User: A tryptophan lies among the loops of this site on the cytochrome bc1 complex Rieske iron-sulfur subunit from an Actinomycetes bacterium. The binder is a nanobody.

Target: MGITRRYLLRTGWKIGGGMLALLAGWTSWELLRPLTVAGASGKMKLGSPANYKAGTATFVNQGRLWVSNADGHLFALSQKCPHLGCRVPFCESSGRFECPCHGSVFDIAGEWISGPSPRGMDQHPLTVENDVLIVDTSQKINGPDHGAVAFLTDSKGPACAGNG

Starting nanobody: EVQLVESGGGLVQPGGSLRLSCAASDYSFSDFSFGWYRQAPGKGREFVAAISRRGRTLYADSVKGRFTISRDNSKNTVYLQMNSLRAEDTAVYYCAAYPYRGYEDSYWGQGTQVTVSS

The predicted pose of the binder on its target:
Amino acid sequence: MGITRRYLLRTGWKIGGGMLALLAGWTSWELLRPLTVAGASGKMKLGSPANYKAGTATFVNQGRLWVSNADGHLFALSQKCPHLGCRVPFCESSGRFECPCHGSVFDIAGEWISGPSPRGMDQHPLTVENDVLIVDTSQKINGPDHGAVAFLTDSKGPACAGNG
Amino acid sequence: EVQLVESGGGLVQPGGSLRLSCAASDYSFSDFSFGWYRQAPGKGREFVAAISRRGRTLYADSVKGRFTISRDNSKNTVYLQMNSLRAEDTAVYYCAAYPYRGYEDSYWGQGTQVTVSS
Repeated sequence: MGITRRYLLRTGWKIGGGMLALLAGWTSWELLRPLTVAGASGKMKLGSPANYKAGTATFVNQGRLWVSNADGHLFALSQKCPHLGCRVPFCESSGRFECPCHGSVFDIAGEWISGPSPRGMDQHPLTVENDVLIVDTSQKINGPDHGAVAFLTDSKGPACAGNG
Repeated sequence: EVQLVESGGGLVQPGGSLRLSCAASDYSFSDFSFGWYRQAPGKGREFVAAISRRGRTLYADSVKGRFTISRDNSKNTVYLQMNSLRAEDTAVYYCAAYPYRGYEDSYWGQGTQVTVSS
């Protein structure tokens, strides 16, 4: 009914060898499997969502995009106007994005208000992971159709002078 | 998914009025903006009016001062009051709903015919 010393030593060596093989396989798999790394796929970390207050638009030069907060909802908006690709600044006095080239106007969520743009400002995918805002600049989402004005509010004041 | 049903279309004389309704179902009405569009035979779809979730409005120049868009969140309904109607307002009128999330561009109703003629 007992187990011989030889059997225990032979089985123990086999168990030990099997565990080493599994560890080697696991470590090799961990070293060889592809990793998703921020920045390598066009993803940018933009800090805490709390840094982007409601009613504000913050330019992120590295991604050539705006982070706007429309009533608690965050957007990553391309600075390129959908009309002909002009850079679209945010006008603090009106609370609107105002394209200087041909006079397209968008609300703080990038929704079209007026002008020749065929749609709202294009967007980048935006997510939150562990209280960090992540934008994927490698992907573009076309802006919303005319009439999509979920976040439209009154103008805060005068348009920026000299915009077309 | 939002389902939209337009109603209130019909035949009216020039200078007359109609009120279109767009009933929304199976959704939280208060989170969306809505728009009215129209399409005359042989022509492309034309933006008419839009209303934000907070009630701000936007109008095409051709209807400004004559048409009024409104919403009643308690009835999940959007209205288009059309006054001083003209022959060029003759079209099928469509209601569209826009979620604030980018990829869901719009949900559309079936349309209601508005005909302005003597």

How do they meet?

Model: The structures and outcomes here all come from computation, not measurement. With each chain numbered sequentially, that tryptophan is target W112, and binder L58 rests against it. Other CDR2 residues cover target V149 and pair with D71 and D154, while CDR3 reaches target H73 and F151.

User: Does the first round, A50L, S52V and Y98P, favour or disfavour binding?

Model: It is predicted to disfavour binding strongly. In the parent sequence, the best design so far, these three residues lie against target G147, A148 and V149. The variant has no reliable pose. Crowding or a proline-distorted loop could be responsible, but the substitutions are not separated.

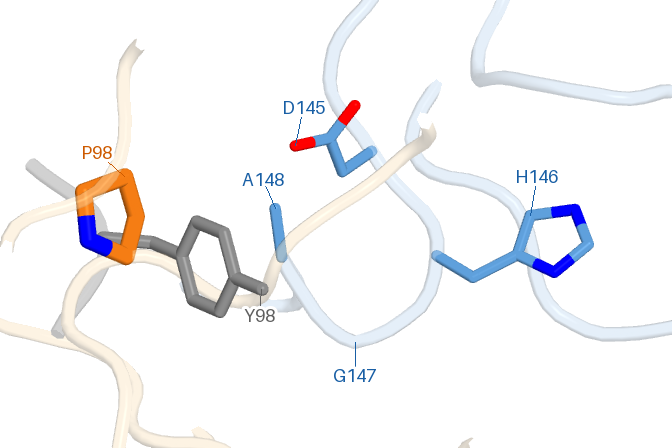
Y98P overlaid on the parent pose near target D145 to A148, with the old side chain gray, the new one orange and target residues blue. In every panel, a dashed line is a polar contact in that particular model; a bond that most other predictions lack is treated as absent in the text.

User: Is A50I alone an improvement?

Model: No, a large predicted regression. Binder A50 fits against target G147 and V149, and with isoleucine the nanobody cannot be placed confidently. The space probably suits a methyl group better than a branched chain.

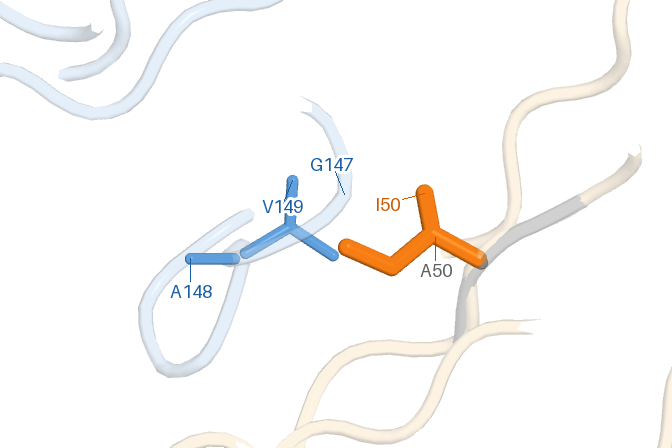
A50I overlaid on the parent pose beside target G147, A148 and V149.

User: Characterise the effect of S33K, Y98R and Y103F.

Model: Very unfavourable: modelled binding suffers. Binder S33 hydrogen-bonds to the backbone of target V149, Y98 covers G147 and A148, and Y103 has no regular partner. No dependable arrangement emerges afterwards, perhaps because two long, charged side chains fit poorly against this small-residue loop.

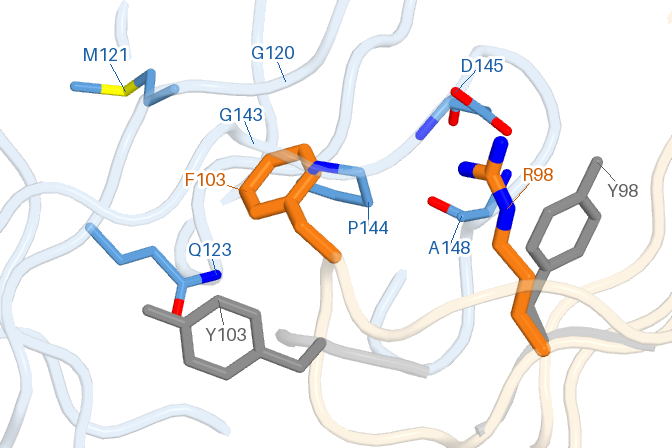
Y103F and Y98R overlaid on the parent pose near target Q123, P144, D145 and A148.

User: Is the variant with R56K and Y103R a weaker or stronger partner?

Model: Stronger, the prediction suggests, and it becomes the parent sequence. Binder K56 keeps the salt bridge to target D154 and the contact with L152, but lets go of T153. R103 reaches target Q123 and P144, where tyrosine has no lasting contact, while binder S33 leaves A150. Arginine's reach may explain the gain, though neither substitution is tested alone.

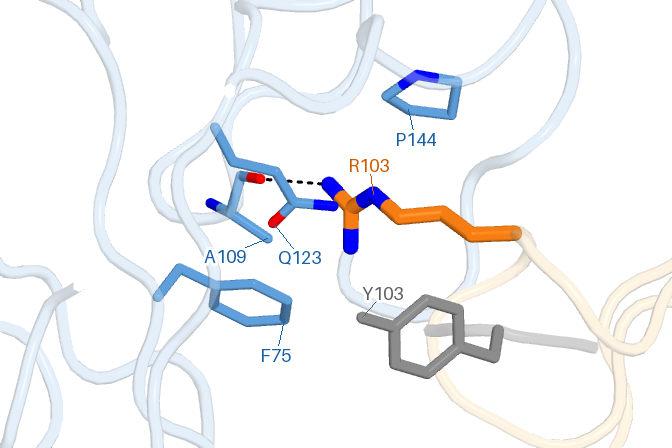
Y103R near target F75, A109, Q123 and P144, with the old binder overlaid on the new pose.

User: Comment on whether L58M favours binding.

Model: It heavily disfavours predicted binding. Leucine nestles against target W112 and I113, whereas methionine leaves the pose uncertain. Both are hydrophobic, so leucine's compact, branched shape seems to matter.

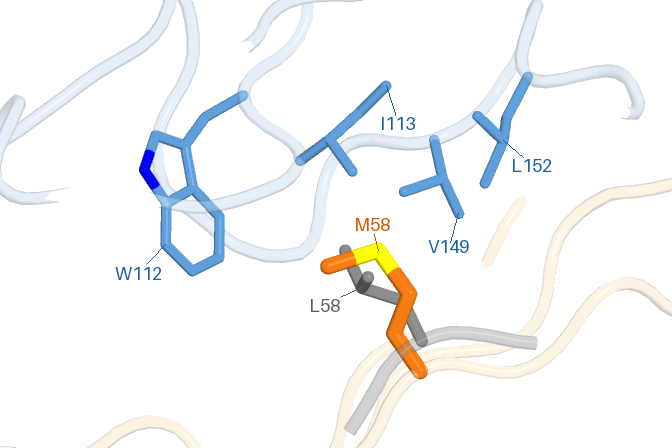
L58M beside target W112, I113, V149 and L152.

User: Does D105Y represent an improvement?

Model: Yes, a computed improvement, and it is carried forward. Neither side chain holds a steady target contact at this stage. Elsewhere, binder Y37 shifts its hydrogen bond from the backbone of target H146 to that of G147, A50 picks up contact with V149, and Y98 hydrogen-bonds to D145. The benefit may therefore be indirect.

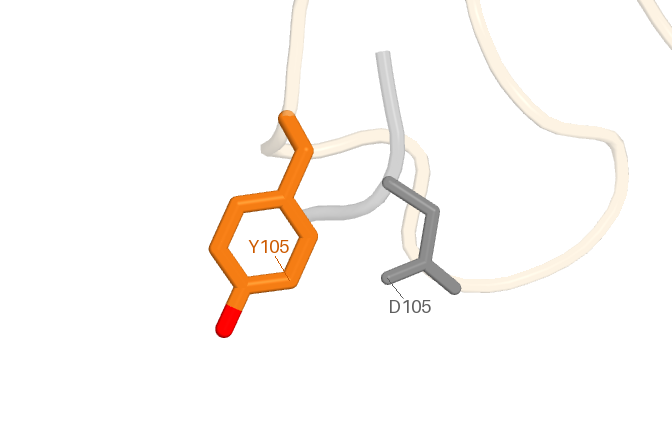
D105Y, with no target residue near enough to draw.

User: What is the effect of S33M, L58R and R101F?

Model: Unfavourable: predicted binding falls sharply. In the parent sequence, S33 bonds to the backbone of target V149, L58 contacts W112, I113, V149 and L152, and R101 grazes H73. The variant finds no convincing pose. Putting a charge into leucine's hydrophobic patch is one plausible cause.

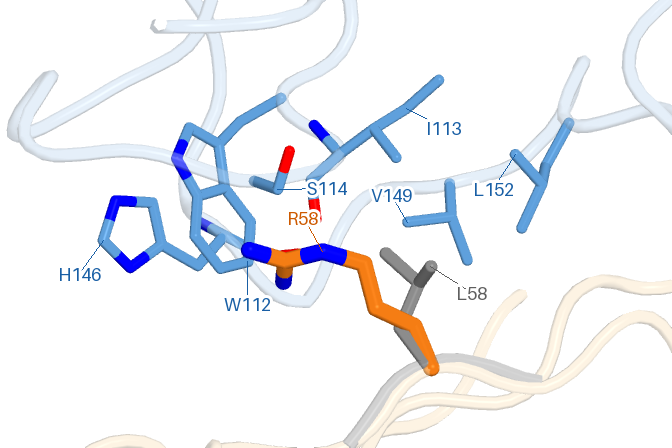
L58R overlaid on the parent pose among target W112, I113, V149 and L152.

User: Does S106D make a weaker or stronger partner?

Model: Weaker, by prediction. Neither residue engages the target steadily. Binder R103 loses its contact with target F75, and Y37 regains its bond to the H146 backbone. The new charge might disturb CDR3, but the contacts give no clear explanation.

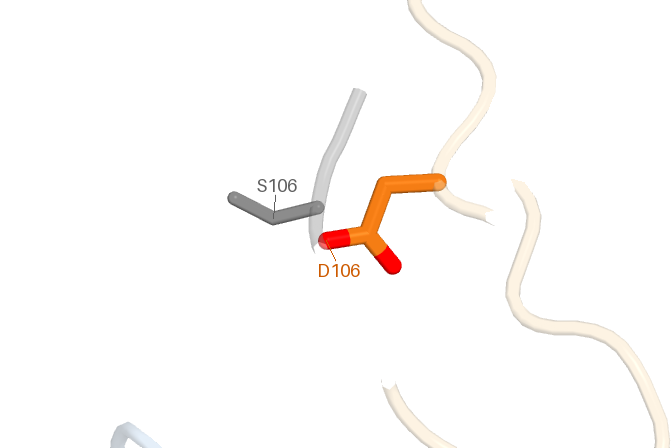
S106D, with no target residue within drawing range.

User: Do S52F, T57P and Y100M favour or disfavour binding?

Model: They are expected to disfavour it greatly. Binder S52 lies against target V149, T57 brushes L152, and Y100 contacts F151 and hydrogen-bonds to H73. The variant's placement is unresolved. Extra bulk, a constrained backbone and the missing aromatic ring could each contribute.

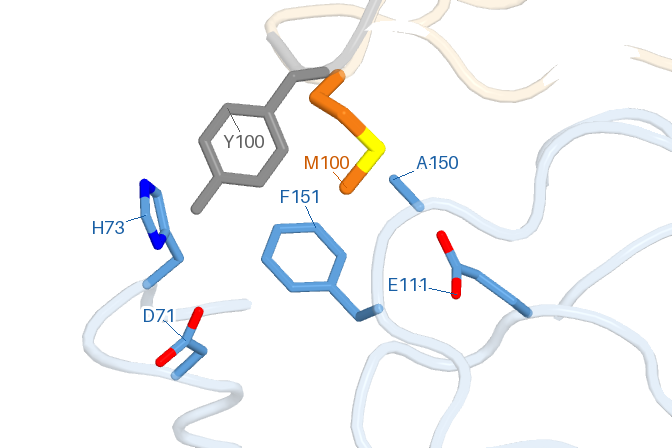
Y100M overlaid on the parent pose near target D71, H73 and F151.

User: Is the round with R53A, R54H and R101N an improvement?

Model: No, a modelled regression. Both salt bridges to target D71 disappear: binder A53 has no steady partner and H54 only skims A150. N101 loses the slight contact with target H73. Among other shifts, binder R103 loses a salt bridge to target E111, and Y98 its bond to D145. Poorer charge pairing is a reasonable inference.

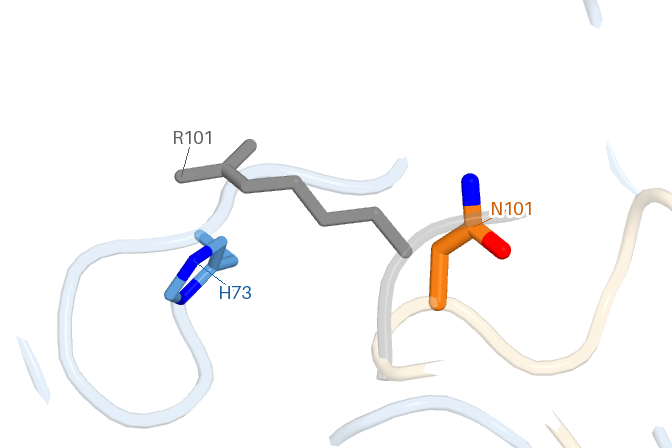
R101N beside target H73.

User: Characterise T57K, L58G and Y98S.

Model: Highly unfavourable for computed binding. The parent sequence has T57 at the edge of target L152, L58 on the W112 patch, and Y98 along D145, G147 and A148. No trustworthy pose remains. Removing leucine's side chain is a likely cause, given L58M, though this round does not isolate it.

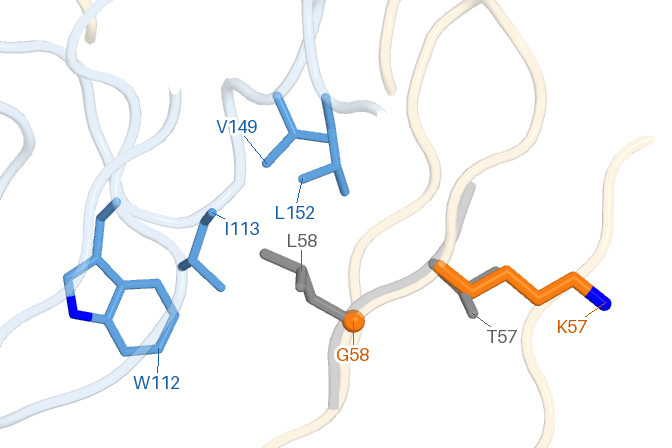
L58G and T57K overlaid on the parent pose near target W112, I113, V149 and L152.

User: Is the partner weaker or stronger with I51L, R53L and T57N?

Model: Weaker, it appears from the model. Binder position 53 trades its salt bridge with target D71 for packing and a backbone-to-backbone hydrogen bond with A150. Positions 51 and 57 lose faint contacts, and binder S52 gains target L152 while S33 releases V149. The new contacts apparently fail to repay the losses.

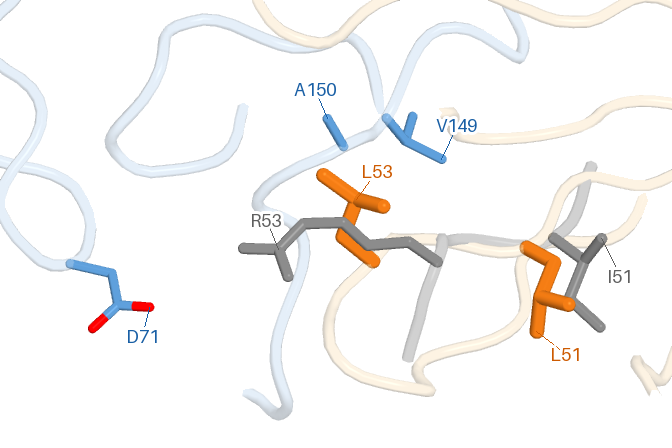
R53L and I51L near target D71, V149 and A150.

User: Do R54S, Y100L and R103Y favour binding?

Model: They disfavour it in the prediction. Binder S54 cannot form the salt bridge to target D71. L100 still touches target H73 and F151, but without the hydrogen bond. Y103 lies against target Q123, I141 and P144, giving up arginine's contact with F75, bond to the A109 backbone and salt bridge to E111. These polar losses probably outweigh new backbone bonds made by binder R53 and R101.

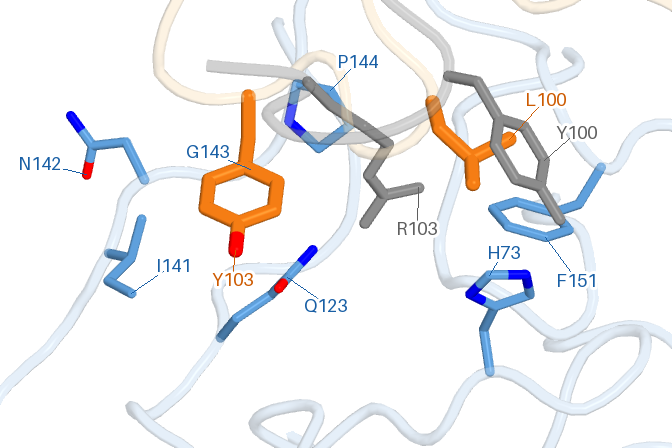
R103Y and Y100L near target H73, Q123, I141, P144 and F151.

User: Do S28T, Y98A and R101P represent an improvement?

Model: Yes, a large predicted improvement, giving a new parent sequence. Binder P101 settles against target H73 and F151, where arginine only grazes H73. Y100 gains target A150, and R103 gains F151. Meanwhile, A98 gives up tyrosine's contacts, S33 releases target V149, and position 28 stays unengaged. Proline may stiffen CDR3 while alanine makes room, but no single substitution can take the credit. Losing Y98 evidently need not be harmful.

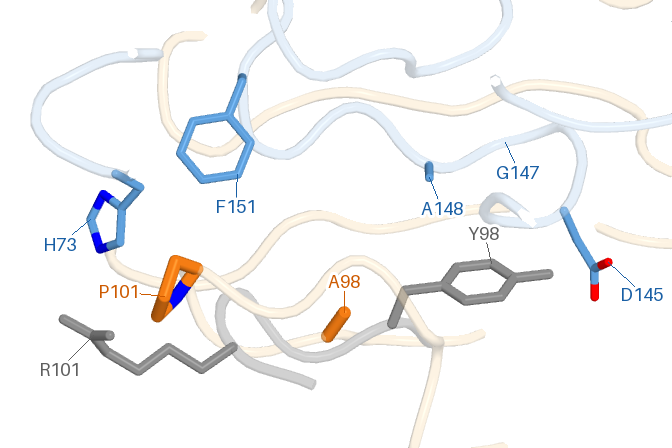
Y98A and R101P near target H73, D145, G147, A148 and F151.

User: Characterise the effect of S52Y.

Model: Unfavourable: predicted binding suffers badly. Tyrosine keeps serine's contact with target V149 and adds packing and a backbone hydrogen bond at A150. Those contacts do not explain the drop, though accommodating the ring may strain the fit.

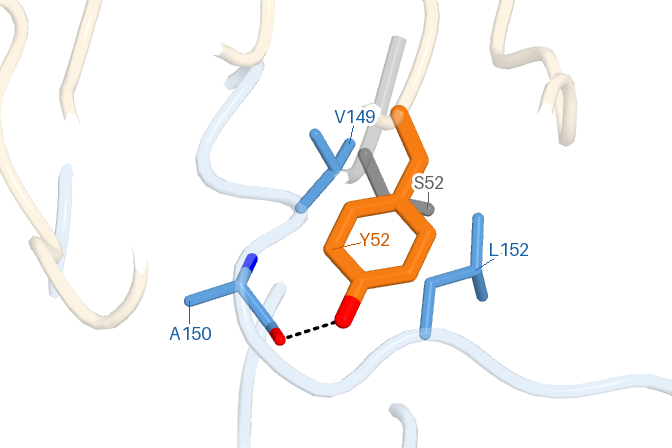
S52Y beside target V149, A150 and L152.

User: Which design comes out best, and what does this target want?

Model: The best carries S28T, R56K, Y98A, R101P, Y103R and D105Y. It is predicted to bind far better than the start, with a confidently modelled interface.

Final nanobody: EVQLVESGGGLVQPGGSLRLSCAASDYTFSDFSFGWYRQAPGKGREFVAAISRRGKTLYADSVKGRFTISRDNSKNTVYLQMNSLRAEDTAVYYCAAAPYPGREYSYWGQGTQVTVSS

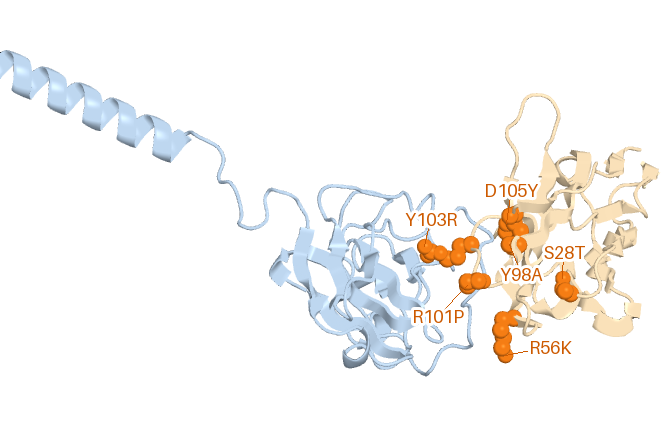
The final complex, with the target pale blue, the binder pale orange and side chains that differ from the start as orange spheres.

The predictions favour small binder residues at 50 and 52, against target V149, and leucine at 58, against W112 and I113. Positive side chains suit the nearby acids: binder R53 and R54 pair with target D71, and K56 with D154. From the framework, Y37 bonds to the backbone of target H146, and F47 rests on W112, H146 and G147.

In CDR3, they favour Y100 and P101 against target H73 and F151, accompanied by alanine at 98, with Y100 now hydrogen-bonding to target D71. Arginine at 103 offers both length and hydrogen-bond donors, lying along target F75, E111, P144 and F151 and bonding to Q123 and the A109 backbone. In this design, binder Y105 also bonds to the backbone of target G147.

They argue against bulk at binder positions 50 or 52, replacing L58, and aspartate at 106. Removing the arginines that face target D71 also looks costly, although that evidence comes only from combined substitutions.